The target is a GroES chaperonin family protein from an uncultured Caudovirales phage.

Target sequence: MLINKNTVASGDIACFKLVNGDEIVAKVVELLGDGFLVNRPCTVIPSQQGLGLMQSLISADINTNITLSKSHVIMYAPVITDIENHYIRTTTGIQPAKSGIIT

Starting minibinder sequence: SLLRLAIRIILREIRRRARSASRRERRALRIMYRWLVRRYRRDLAGSDEDFSEDEFGDDDFGDEDPEFVRQTRNNARNQVRLYLQQLRNAQ

Structure prediction before any mutation:
């Protein structure tokens, strides 16, 4: 059914629409035959202030790679640059303009 | 205040997830919820939305695994920090 089933590659930040209706954004670590190995999956939370990201798994170590089964994914694609930057800022905490590395 | 807004958004999301959560996930969500409500009582005071500490019912779990509780608390703390930063960046 998917036209571009190989549009996501290792290293990409991608979004995944799940069968439960949630949308997540995560770093793709590895493509698996039956799914994706992802890092730091975040659930998309729409709000009046824009798109918020919250950790999808609350009991897992934040750095643990997570298997996402294709049977639970309706559709997926790489994110646009603005969402990618937002995800990176959220998951790494890097604020180059404000927090600099200067001590 | 942005902190109050962040906490409210996080608590609402925990409620949403709890409605369809497995028993194990619901336990973690409950720990996170209660800790956030207790920790940020001052920030939630005077809100037109009530966040009761016993939202998920009577939870006499007895002995929770201390590592599980600690990790869940740390995850809650991190979520507040990161979401607050997202709200600040949206300014």
């Amino acid at each position: 059914m998917l036209i571009n089933k190989n549009t996501v590659a290792s290293g990409d930040i991608a979004c995944f629409k799940l069968v439960n209706g949630d949308e997540i954004v995560a770093k793709v670590v590895e493509l698996l035959g039956d799914g994706f190995l992802v890092n730091r999956p975040c659930t998309v939370i729409p709000s009046q202030q824009g798109l918020g990201l919250m950790q999808s798994l609350i009991s897992a170590d934040i750095n643990t790679n997570i298997t996402l089964s294709k049977s639970h994914v309706i559709m997926y694609a790489p994110v646009i640059t603005d969402i990618e930057n937002h995800y990176i800022r959220t998951t790494t905490g890097i604020q180059p303009a404000k927090s600099g590395i200067i001590t | 205040s942005l902190l109050r807004l962040a906490i409210r958004i996080i608590l609402r999301e925990i409620r949403r997830r709890a409605r369809s959560a497995s028993r194990r996930e619901r336990r973690a969500l409950r720990i996170m919820y209660r800790w956030l409500v207790r920790r940020y009582r001052r920030d939630l005071a005077g809100s037109d939305e009530d966040f009761s500490e016993d939202e998920f019912g009577d939870d006499d779990f007895g002995d929770e695994d201390p590592e599980f509780v600690r990790q869940t608390r740390n995850n809650a703390r991190n979520q507040v920090r990161l979401y607050l930063q997202q709200l600040r960046n949206a300014q």

All structures here are computed models of the binder with its target, and the binding outcomes drawn from them are predictions, not measurements.

The first design makes the edit E25S in helix 2 of the binder, where the glutamate only grazes target I58. The E25S variant should bind more tightly than the starting design, and it becomes the running best. Serine makes no lasting contact, but in helix 3, binder R81 gains a hydrogen bond to the backbone of target G93, and binder L82 settles against target G93 and I94. The benefit may therefore be indirect.

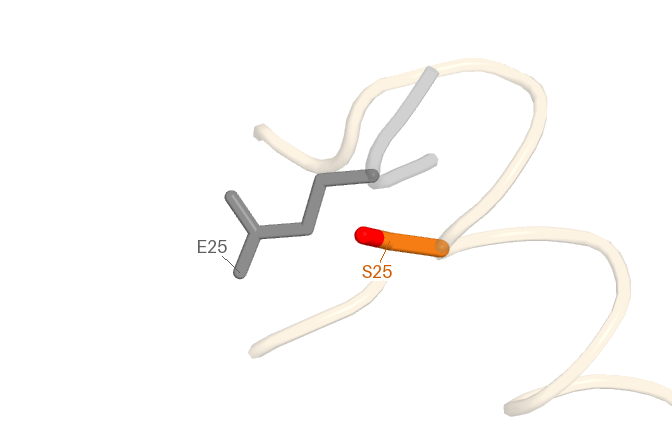
Close-up of E25S, with the old side chain gray and the new one orange; target residues, blue in these close-ups, are too distant to appear here. Dashes in these pictures mark polar contacts in a single prediction; some don't hold up in repeat predictions, and the text doesn't count them.

Next comes E13V in helix 1, where the glutamate lies against target I45 and M54. Against the running best, E13V likely loses on binding by a wide margin, and it is dropped. The variant cannot be placed reliably on the target. Glutamate may be charged, but its methylene groups can cover a nonpolar surface, and short, branched valine perhaps lacks the reach.

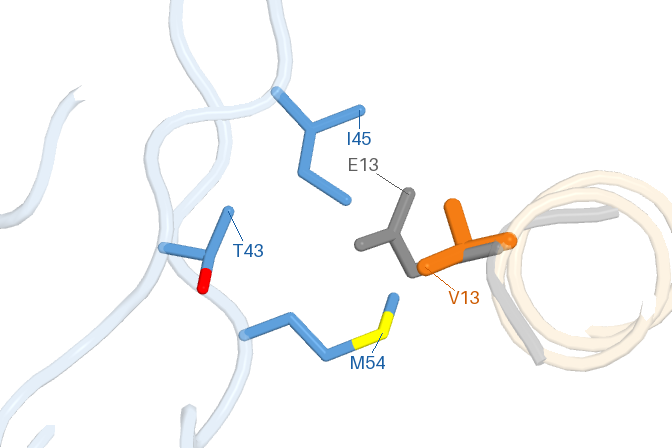
E13V with target T43, I45 and M54.

F68Q replaces a helix 3 phenylalanine that rests on target S59. All told, the F68Q variant is predicted to bind more strongly, and the edit is carried forward. Glutamine only brushes S59, while binder N75 gains packing against target I58 and a hydrogen bond to the backbone of A60. Removing the ring may let the helix sit better along this target loop.

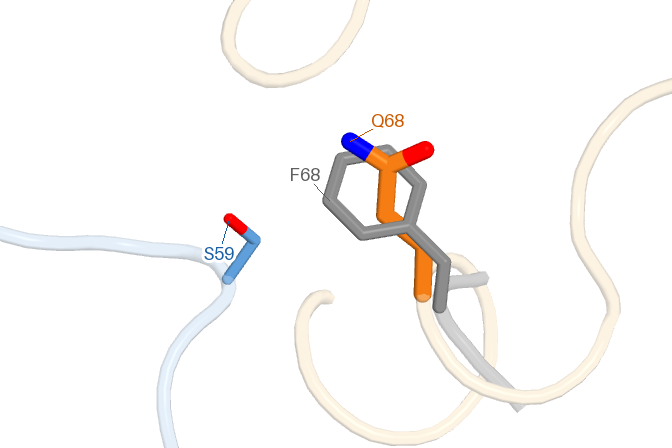
F68Q with target S59.

The next design combines S20R, M32A and Q71K. Binder S20 has no steady partner, M32 leans on target I58, and Q71 skims the target from I58 to D61. The predicted affinity improves on the running best, so all three edits stay. R20 forms a salt bridge with target D22 and a hydrogen bond to the backbone of target N20. Binder A32 and K71 just reach I58, and binder A28 and L29 lose it. The new charge pair is a plausible contributor, though no edit is tested alone.

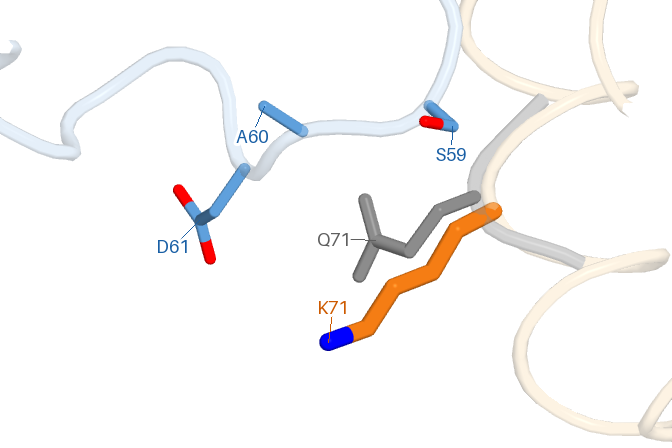
Q71K with target S59, A60 and D61.

Now take R20N, Q86L and L87A. Binder R20 holds target N20 and D22, Q86 packs and hydrogen-bonds with target H86 and L53 (the latter through its backbone), and L87 rests on target Q49. With these edits, binding is expected to fall far below the running best, and they are discarded. No dependable complex emerges. Asparagine cannot form a salt bridge, leucine has no side-chain hydrogen bonds, and alanine offers little surface, so any of them could be responsible.

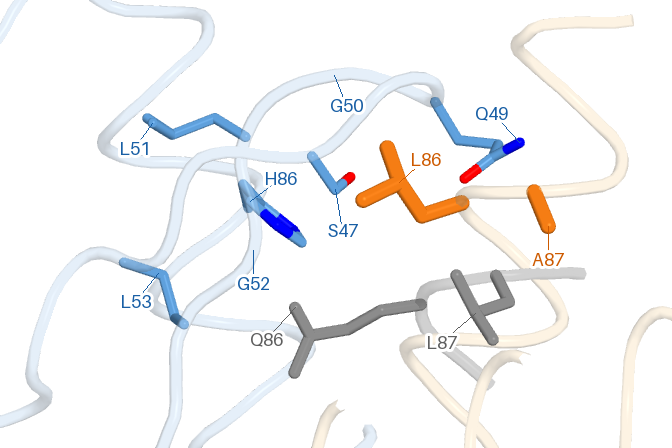
Q86L and L87A with target Q49, L53 and H86.

R17M, L82M and Y83L come together. Binder R17 lies along target M54 and S56 and hydrogen-bonds to the backbone of Q55 and S56. Binder L82 touches target I94, and Y83 covers G52 and L53. This variant should bind much less tightly than the running best and is set aside. The binder shifts, with M82 meeting target Q55 and T90, while M17 hardly reaches the target, L83 loses steady contact and binder I14 leaves M54. Losing the backbone hydrogen bonds and the aromatic ring probably outweighs the new packing.

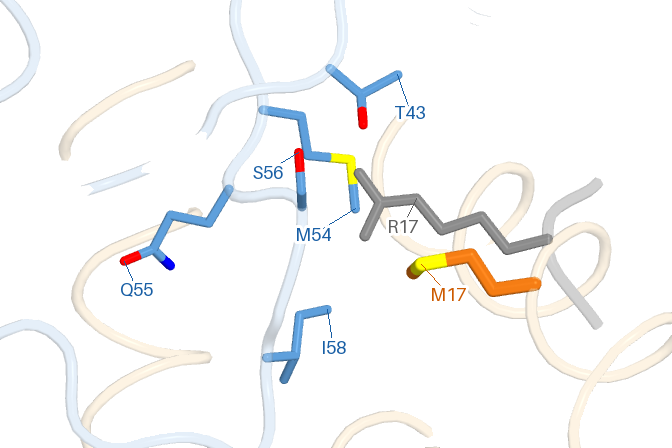
R17M with target M54, Q55 and S56.

Consider E13K, R17K and R81F. Binder E13 sits against target I45 and M54, R17 bonds to the backbone of Q55 and S56, and R81 to that of G93. Against the running best, this trio likely loses heavily on binding, and it is not kept. The model finds no trustworthy arrangement. Lysine at 17 keeps the charge but lacks arginine's hydrogen-bonding geometry. That may matter, as may the charge reversal at 13 or the loss of a donor at 81.

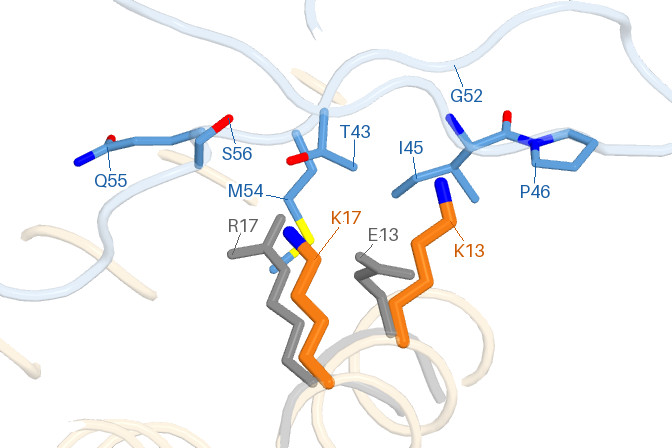
E13K and R17K with target I45, M54, Q55 and S56.

I10V, R15K and R17Q all fall in helix 1. Binder I10 contacts target M54, R15 has no steady partner, and R17 engages M54 through S56. All told, the variant is predicted to bind more strongly, and it becomes the running best. V10 keeps M54, and K15 stays free. Q17 hydrogen-bonds to the backbone of target Q55, S56 and I58, and also rests against I58. Elsewhere, binder L29 meets target I58 and S59, and K71 forms a salt bridge with target D61. Some contacts go: binder E13 with I45, I14 with M54, and the R20 hydrogen bond to target N20. An amide both donates and accepts hydrogen bonds, which may suit this exposed backbone, although Q17 cannot be credited alone.

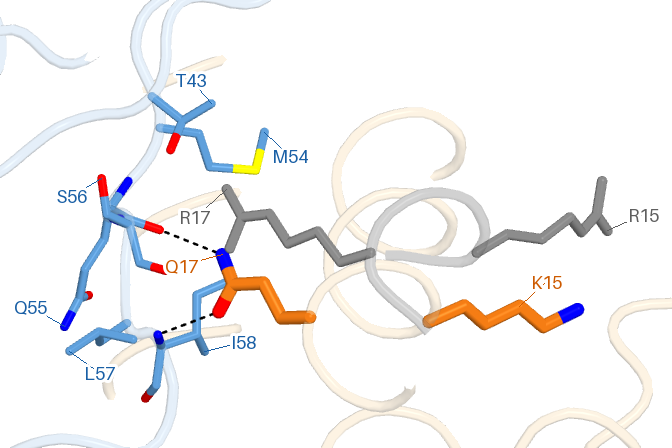
R15K and R17Q with target Q55, S56 and I58.

L87F changes the helix 3 leucine that lies against target Q49. The predicted affinity declines steeply from the running best, so leucine stays. Phenylalanine still meets Q49, and binder L2 joins it. Binder Q79, however, gives up packing with target Q55 and I58 and bonds to the backbone of L53 instead. The larger ring may push helix 3 out of its favored position.

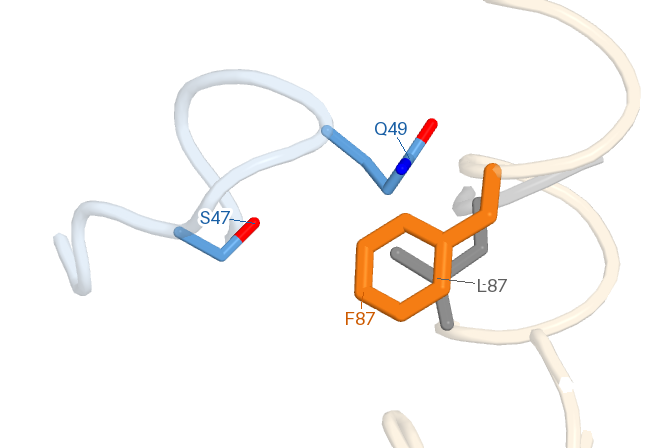
L87F with target S47 and Q49.

Q85Y alters a helix 3 glutamine with no lasting target contact. Once tyrosine is in place, binding is expected to decrease sharply relative to the running best, and the edit is dropped. The ring reaches target R89, while binder Q79 loses I58. These small changes do not explain so large a drop, but they show that an added contact need not help.

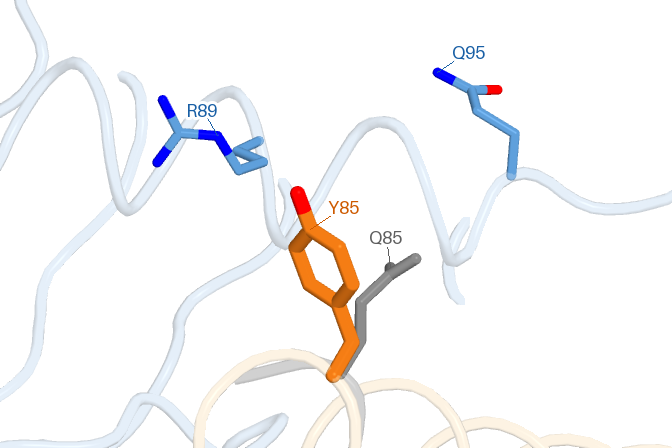
Q85Y with target R89 and Q95.

N75I replaces an asparagine that nestles against target Q55 and I58 and hydrogen-bonds to the backbone of I58 and A60. The N75I variant should bind far less tightly than the running best, and it is rejected. Its placement on the target is uncertain. Isoleucine is similar in size but nonpolar, so it probably leaves those backbone groups without a partner.

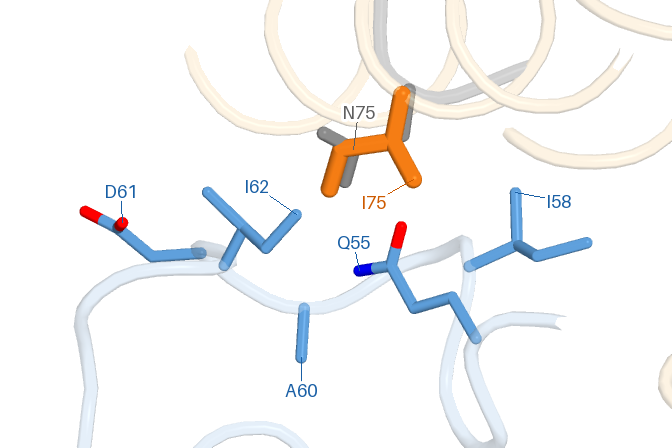
N75I with target Q55, I58 and A60.

Another design joins E13T, I14E and R16K. Binder E13 touches target M54, I14 grazes I58, and R16 forms a salt bridge with D22. Against the running best, the combination likely loses badly on binding and is left behind. No convincing complex is modelled. Threonine is short and branched like the valine tried at 13, and may share its problem. A new charge near I58 or an altered salt bridge could also contribute.

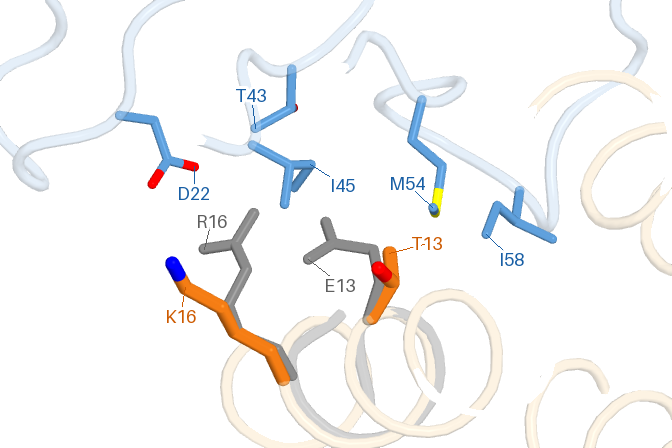
E13T and R16K with target D22, I45 and M54.

Next are R20K, Q79F and Y83K. Binder R20 contacts target N20 and pairs with D22. Binder Q79 lies across target M54, Q55 and I58, bonding to the Q55 backbone, and Y83 covers I45, G52 and M54. All told, the variant is predicted to bind much more weakly, and the running best stands. The binder finds no well-defined position. Although K20 retains its charge, F79 cannot make the backbone bond and K83 brings charge to a nonpolar patch, both plausible costs.

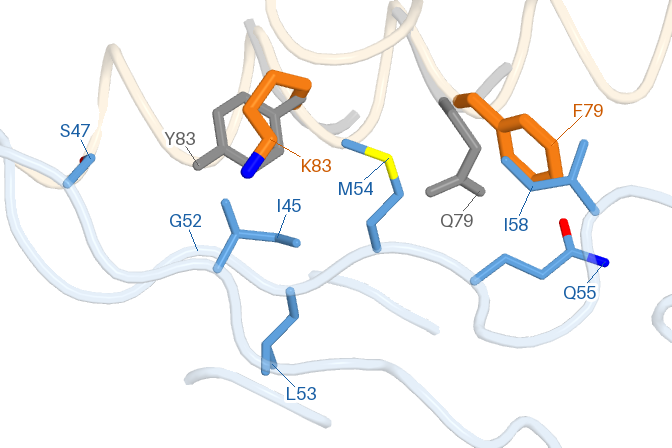
Q79F and Y83K with target I45, M54 and Q55.

V10F changes the valine that sits against target M54. The predicted affinity shows a large decline from the running best, so valine is retained. The model cannot dock this variant with any certainty. Both isoleucine and valine fit here, which suggests that the ring is too bulky for the space beside M54.

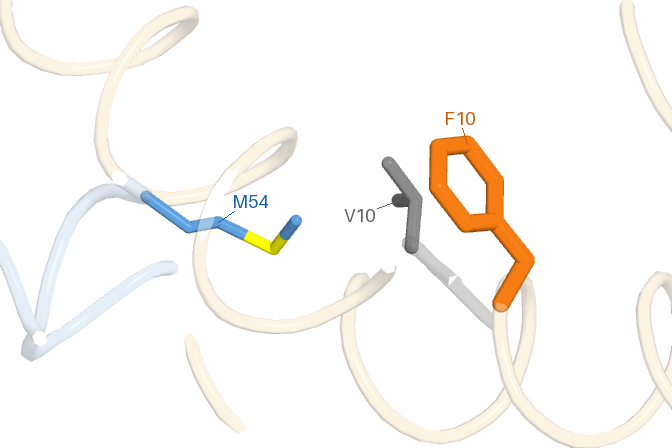
V10F with target M54.

R20D, L82F and Q86E are made together. Binder R20 pairs with target D22, L82 lightly touches T90, and Q86 hydrogen-bonds to H86 and the L53 backbone. With these edits, binding is expected to drop well below the running best, and none is kept. The modelled complex is unreliable. Aspartate would likely repel target D22, and glutamate loses glutamine's ability to donate a hydrogen bond. The part played by F82 is unclear.

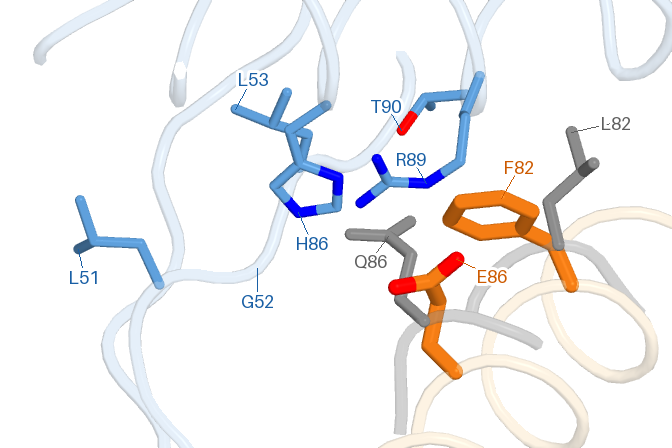
L82F and Q86E with target L53, H86 and T90.

R16F, Q86M and L87A replace the binder residues that engage target D22, L53 and H86, and Q49, respectively. This variant should bind far less tightly than the running best, and it is discarded. No credible binding arrangement results. Phenylalanine cannot pair with D22, methionine cannot reproduce the amide's hydrogen bonds, and alanine shrinks the surface facing Q49, so the causes cannot be separated.

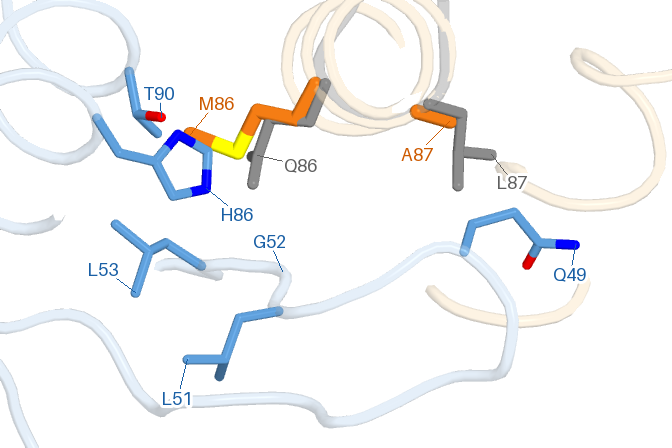
Q86M and L87A with target Q49, L53 and H86.

The best design overall carries I10V, R15K, R17Q, S20R, E25S, M32A, F68Q and Q71K. Its interface is modelled with confidence, and it is predicted to bind far better than the starting design.

Final sequence: SLLRLAIRIVLREIKRQARRASRRSRRALRIAYRWLVRRYRRDLAGSDEDFSEDEFGDDDFGDEDPEQVRKTRNNARNQVRLYLQQLRNAQ

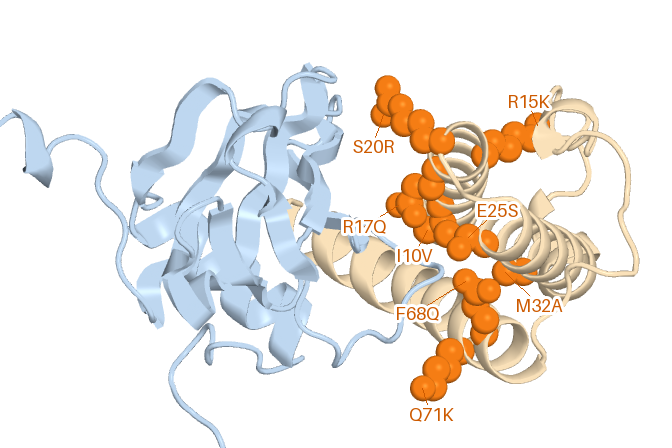
The whole final complex, with the target pale blue, the binder pale orange and side chains that differ from the start as orange spheres.

For this target, the predictions favor amide side chains that hydrogen-bond to the exposed backbone from L53 to A60: binder Q17, Q68, N75, Q79 and Q86. The evidence is most direct at 68 and 75, since the others change only in groups. Around target M54, they favor a modest aliphatic residue at binder position 10, glutamate at 13 and tyrosine at 83, with leucines at 29 and 87 against target I58 and Q49. The target's acidic residues are met by positive charges, with binder R16 and R20 at D22 and K71 at D61.

The predictions argue against aromatic rings at binder positions 10, 68, 85 and 87, short branched residues at 13, and nonpolar replacements for the backbone-bonding amides. Designs that replace either arginine facing D22 also fare poorly in the models, though always alongside other edits.